User: How can a small binder grip a patch where greasy phenylalanine, valine, leucine and methionine side chains lie among polar and charged ones? The target is a STAS/SEC14 domain-containing protein from Bacteroidota, possibly just one domain of it.

Target: MTINPLIMNSDVSYEVIKINEKKILVRRFSGSVKLDDIIFSFKFIIEQNLLEGVSGVITDFINSNIEFSFADLREIANRIKSNPKLKGLKYAVVVDPPQKVVFPLMVGNQNPDLGVKPFSSEESAINWILE

Starting 72-residue minibinder: MSDVELAKKLSKSKSPEVRKVVKKILKRVSKLGNKRYAKGYVKLVVKVLKEVDDEKEALEIVKIILKVVKKE

Here is the predicted structure of the unmutated complex.
Amino acid sequence: MTINPLIMNSDVSYEVIKINEKKILVRRFSGSVKLDDIIFSFKFIIEQNLLEGVSGVITDFINSNIEFSFADLREIANRIKSNPKLKGLKYAVVVDPPQKVVFPLMVGNQNPDLGVKPFSSEESAINWILE
Amino acid sequence: MSDVELAKKLSKSKSPEVRKVVKKILKRVSKLGNKRYAKGYVKLVVKVLKEVDDEKEALEIVKIILKVVKKE
């Protein structure tokens, strides 16, 4: 298993981990997280070519406060659907406490073909992506 | 006004189906031992009732919240 260097942009860290020839992009948010932060993160990921060979993305919200709206979830899902580089990946969302679980559950339920699921730990998120 | 009272007030302007699910959520959260979690769920219900005008979408969201609360 080889771990690539940590990349920082604003209050978001990015790390590509490699396990059994599969790559996982891990992005970790801190502080207040608004829709524009999510959109900018997707743009940064594409511009920096962080998805090359990637099987899934872990989005870690543990140390963050989610401030985007339910309408914003629809926009996030639409951005994933409309971009060939984002579509077809597994999106594991690591969240705590329990009310944050509703956001990734809503996205997954409303968009069953996107592969979006919540997890309470990075380890369980990794296991799901590598299945 | 408490978030519980606000949720009840806001739900009165919603469909019977939404009101019923909100009542179930509020009943279950009142029995949770973790007060922080209970407050979080009530704030989430209030957020839905304020932000989501479409009755079908609101119903879908509160049903998801209820499912999550039931797993507590």

Expert: It has to shield nonpolar surface from water without burying polar groups that lack partners. All structures and outcomes here are computed, and no experiment supports them. The starting binder has no reliably predicted position on the target. Each step is compared with the template, the best design so far.

User: What does E72Q do at the binder's C-terminus?

Expert: E72Q is predicted to be advantageous and enters the template. The binder now settles into place, with Q72 against target P98. Removing a side-chain charge may make it easier to lie beside that nonpolar ring.

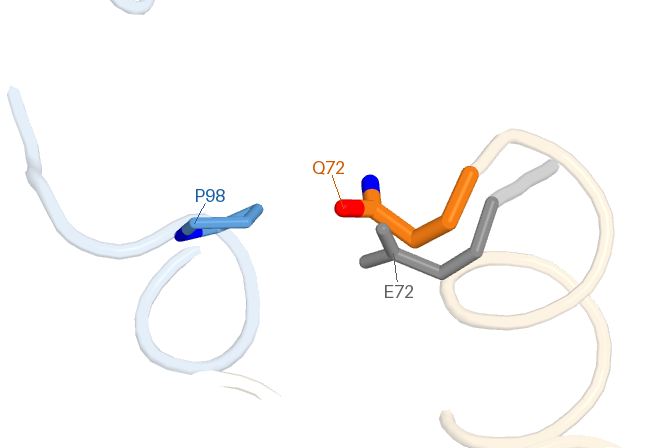
E72Q beside target P98, with the old side chain gray, the new one orange and target residues blue. Only one of the repeated predictions is pictured each time, with dashes for its possible hydrogen bonds; only those that persist from model to model count as bonds in the text.

User: And L44T, in the binder's helix 3?

Expert: L44T scores below the template. Leucine nestles among target F70, Q99, V102 and F103, whereas threonine leaves the docking uncertain. It is probably too short and polar for this largely hydrophobic spot.

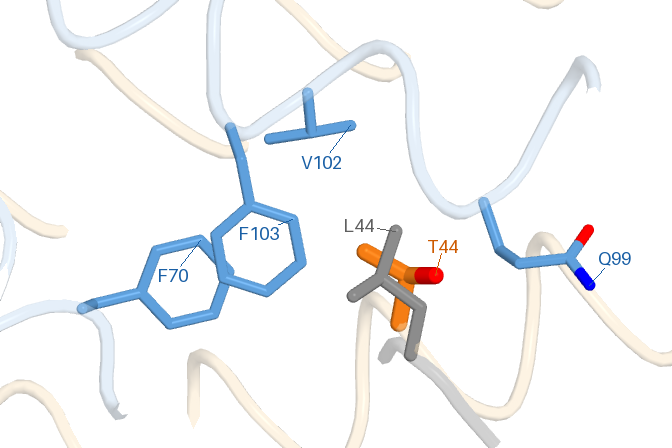
L44T with target F70, Q99, V102 and F103.

User: Back at the terminus, what about Q72L?

Expert: Predicted binding is weaker with Q72L. Glutamine rests on target P98, but leucine yields no dependable complex. Being uncharged is evidently not enough, and a polar amide may better suit a chain end.

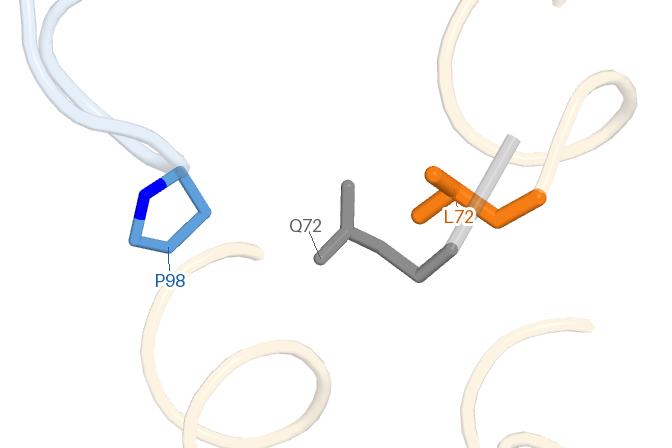
Q72L beside target P98.

User: How does Y37M fare in helix 3?

Expert: Y37M is predicted to be damaging. Tyrosine lies against target P97 and P98, and with methionine the placement becomes unclear. A flexible thioether may substitute poorly for the ring in this template.

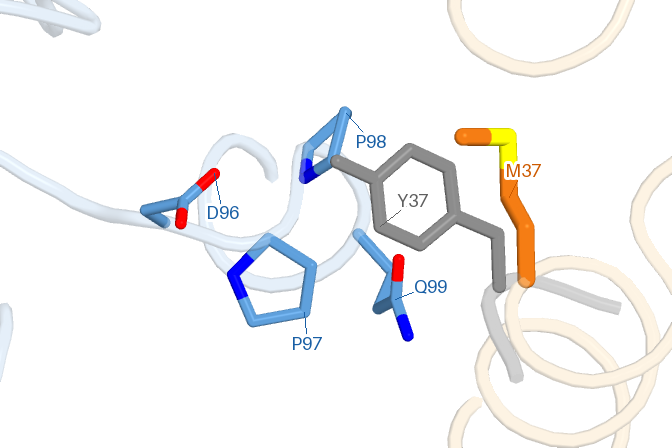
Y37M with target D96, P97, P98 and Q99.

User: One turn along, what about Y41E?

Expert: Y41E scores far below the template. Tyrosine leans on target Q99, while glutamate gives no trustworthy arrangement. A negative charge may be costly this close to the target's surface.

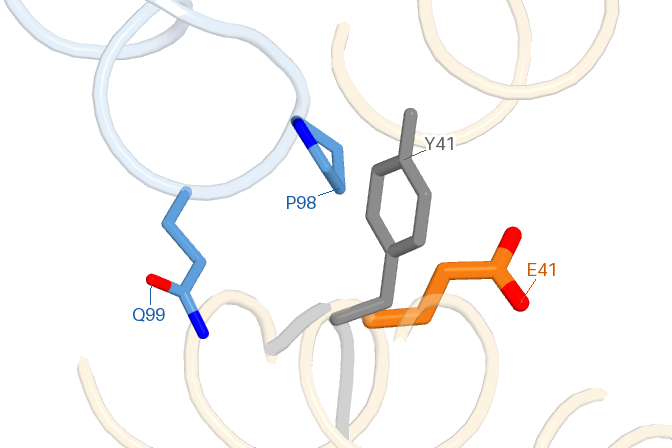
Y41E near target P98 and Q99.

User: And E51Y, near the end of helix 3?

Expert: Predicted binding is much weaker with E51Y. Glutamate only grazes target S69 and F70, yet tyrosine unsettles the whole complex. The ring may be too bulky, though such light contacts leave the cause open.

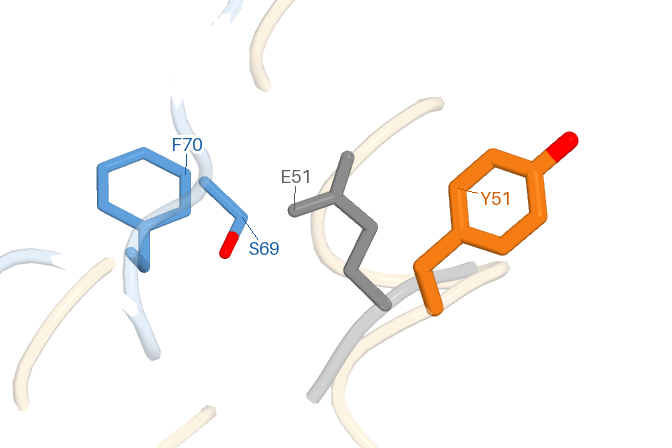
E51Y near target S69 and F70.

User: What does V48A do in the same helix?

Expert: V48A scores above the template and is carried forward. Both side chains touch target F70, but now binder K47 hydrogen-bonds to the backbone of target F68, and binder V68 meets target V102. The smaller alanine plausibly lets the helix sit closer.

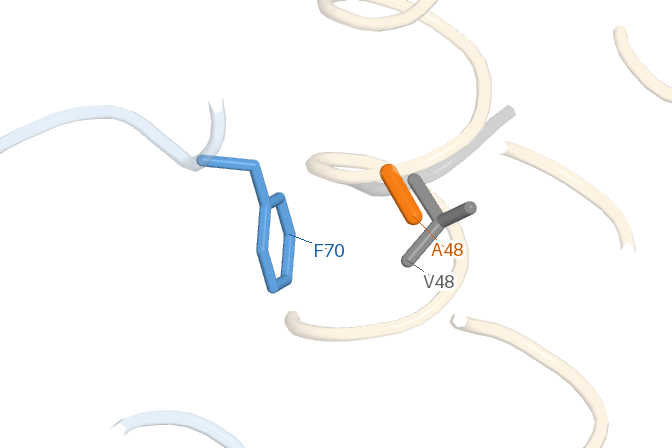
V48A beside target F70.

User: How about Y41L?

Expert: Y41L is predicted to be very damaging. Tyrosine's contact with target Q99 gives way to an unresolved binding mode. A branched, purely nonpolar side chain may be a poor neighbor for that amide.

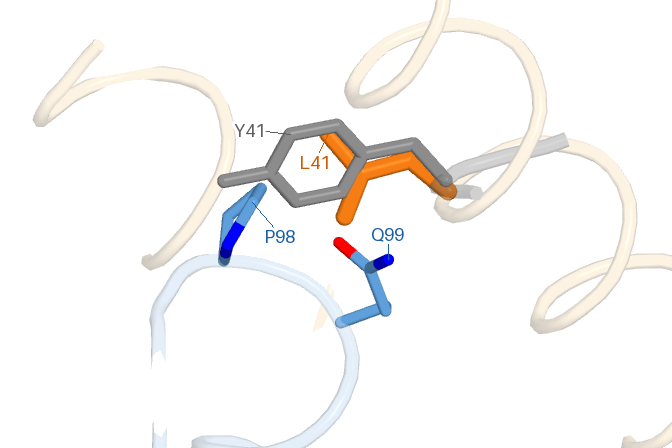
Y41L near target P98 and Q99.

User: What happens with E51S?

Expert: E51S weakens predicted binding. In this template, glutamate lies against target S69 and hydrogen-bonds to the backbone of target F70. Serine merely brushes target S69, F70 and A71, and seems too short to keep that bond.

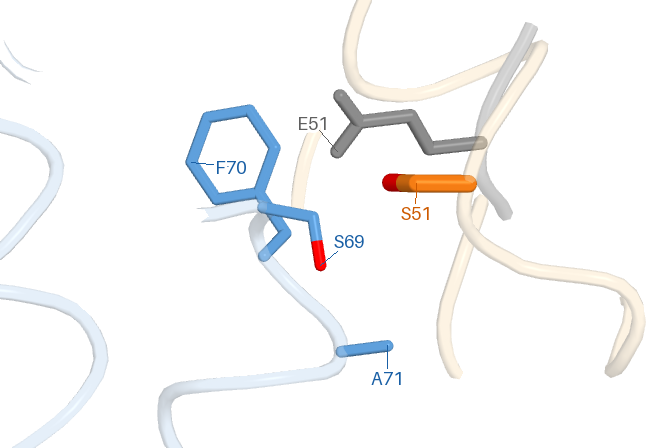
E51S with target S69, F70 and A71.

User: The next step is Y37Q/Y41T/I65V, spanning helices 3 and 4. How does it compare?

Expert: Predicted binding is stronger, and all three mutations join the template. Binder Q37 only skims target P97, P98 and Q99, and binder T41 skims that same Q99, a looser fit than the tyrosines had. Binder V65 keeps isoleucine's contact with target V102.

Elsewhere, binder E57 gains contact with target M106 and a hydrogen bond to target Q110, while binder E60 bonds to target N109. Binder V68 and Q72 leave target V102 and P98, respectively. The grip appears to shift toward the start of helix 4, but no single mutation can take the credit.

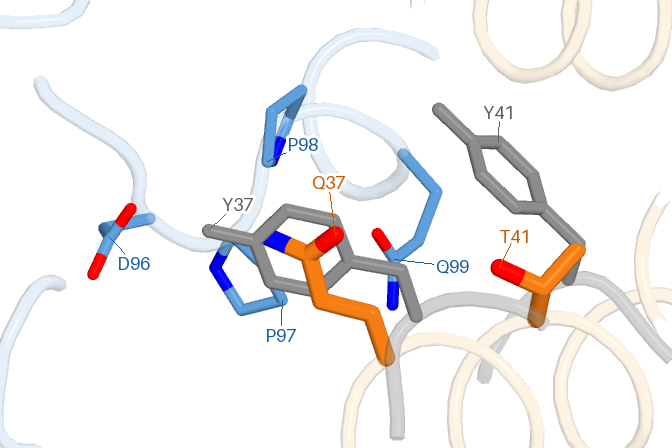
Y37Q/Y41T with target D96, P97, P98 and Q99.

User: And L44Y/E51N/I61L, across the same helices?

Expert: This combination scores far below the template. Beforehand, binder L44 and I61 share target F70 and V102, and binder E51 bonds to the target backbone. Afterward, no convincing complex emerges. Crowding by tyrosine, asparagine's shorter reach or leucine's different branching could each contribute.

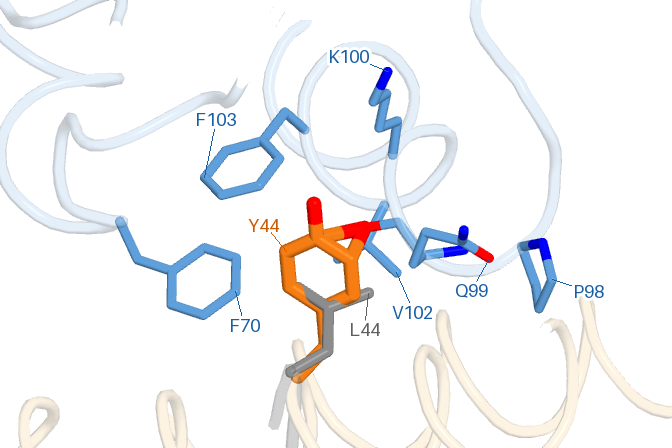
L44Y with target F70, P98, Q99, K100, V102 and F103.

User: What about I61T alone, in helix 4?

Expert: I61T makes predicted binding much weaker. Isoleucine spans target F70, V102 and M106, and threonine lets go of V102. Binder V68 picks up target V101, but binder E57 and E60 leave target M106, and E60 loses its bond to target N109. Nonpolar bulk here probably seats the neighboring residues too.

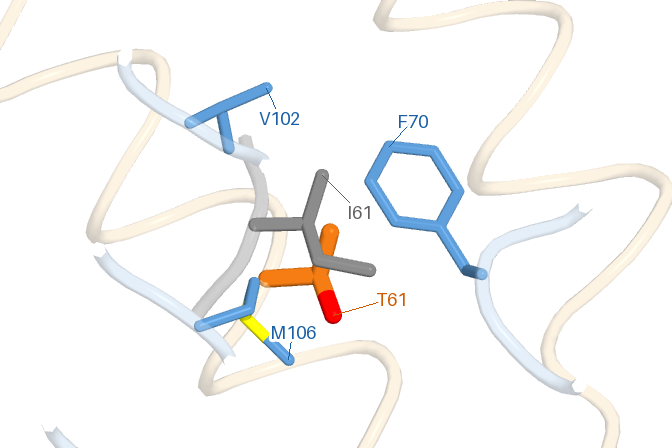
I61T with target F70, V102 and M106.

User: How does P16K fare, over in helix 2?

Expert: P16K is predicted to be advantageous and becomes part of the template. Neither residue makes lasting contact with the target, so the interface doesn't explain the gain. Replacing proline may help the binder's own helix.

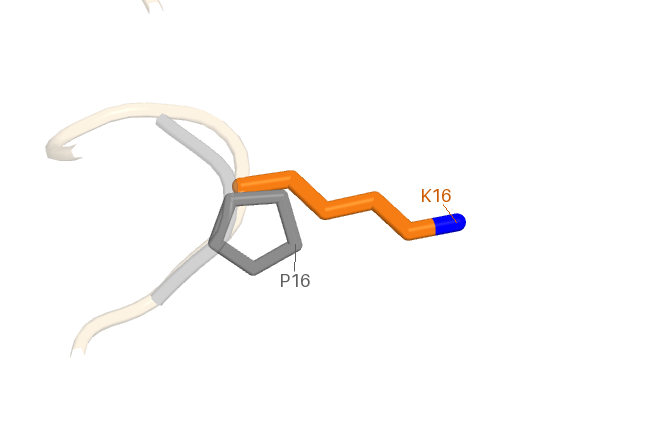
P16K, with no target residue near enough to draw.

User: And I64S, in helix 4?

Expert: I64S is predicted to be highly damaging. Isoleucine covers target V102, L105 and M106, while the serine variant cannot be placed reliably. A small hydroxyl side chain presumably leaves that greasy surface uncovered.

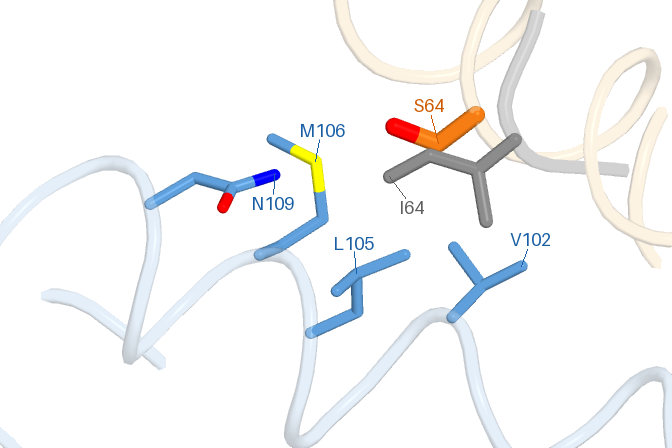
I64S with target V102, L105, M106 and N109.

User: What does T41L do?

Expert: T41L scores far below the template. Leucine presses on target Q99, which threonine hardly reaches, while binder Q37 gains contact with target P98 and binder E60 bonds to target Q110. However, binder K47 loses its hydrogen bond to the backbone of target F68. Leucine may tilt helix 3 unfavorably, so added contacts need not mean a better fit.

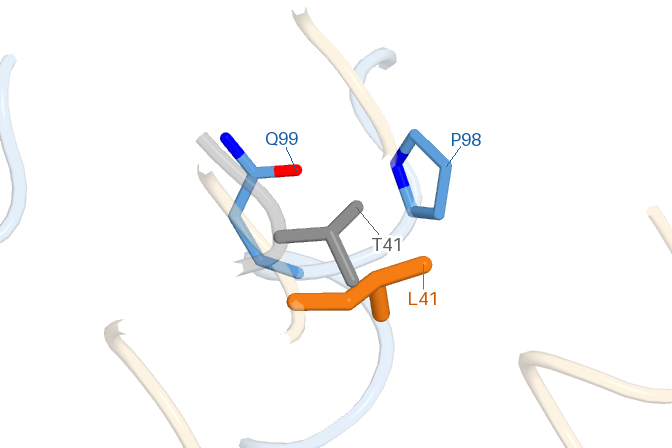
T41L near target P98 and Q99.

User: How about L44N?

Expert: Predicted binding is far weaker with L44N. Leucine's fit among target F70, Q99, V102 and F103 is replaced by uncertain docking. As with threonine, a polar group seems ill-suited to this hydrophobic cluster.

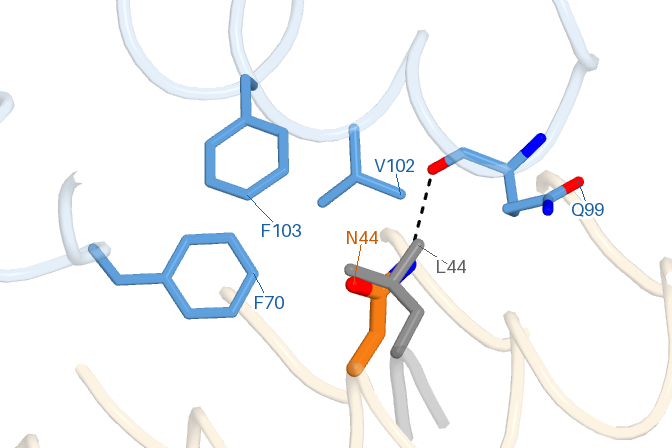
L44N with target F70, Q99, V102 and F103.

User: Which design comes out best overall?

Expert: The one carrying P16K/Y37Q/Y41T/V48A/I65V/E72Q, which scores far above the start and has a confidently predicted interface.

Its sequence: MSDVELAKKLSKSKSKEVRKVVKKILKRVSKLGNKRQAKGTVKLVVKALKEVDDEKEALEIVKIVLKVVKKQ

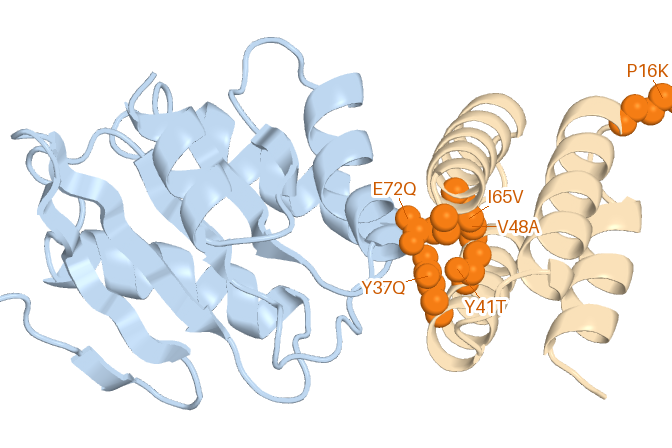
The final complex, with the target pale blue, the binder pale orange and side chains that differ from the start as orange spheres.

User: So what does this target want from a binder?

Expert: The predictions favor an aliphatic core on helices 3 and 4. Binder L44, I61 and I64 together cover target F70, V102, F103, L105 and M106, and a small alanine at binder position 48 suits target F70 better than valine. Binder V52, V65 and V68 extend the nonpolar surface, though none is tested alone.

Around that core, they favor long polar side chains. Binder K47 and E51 bond to the target backbone at F68 and F70. Binder E57 forms a salt bridge with target R74 and bonds to target Q110, while binder E60 bonds to target N109. Of these, only E51 is probed directly. Glutamine is preferred at binder position 72, beside target P98, and lysine over proline at position 16, away from the interface. Binder Q37, T41 and V65 are supported only as a set.

The predictions argue against small polar residues at binder positions 44, 61 and 64, serine or tyrosine at 51, methionine in place of tyrosine at 37, and leucine or glutamate at 41 and 72.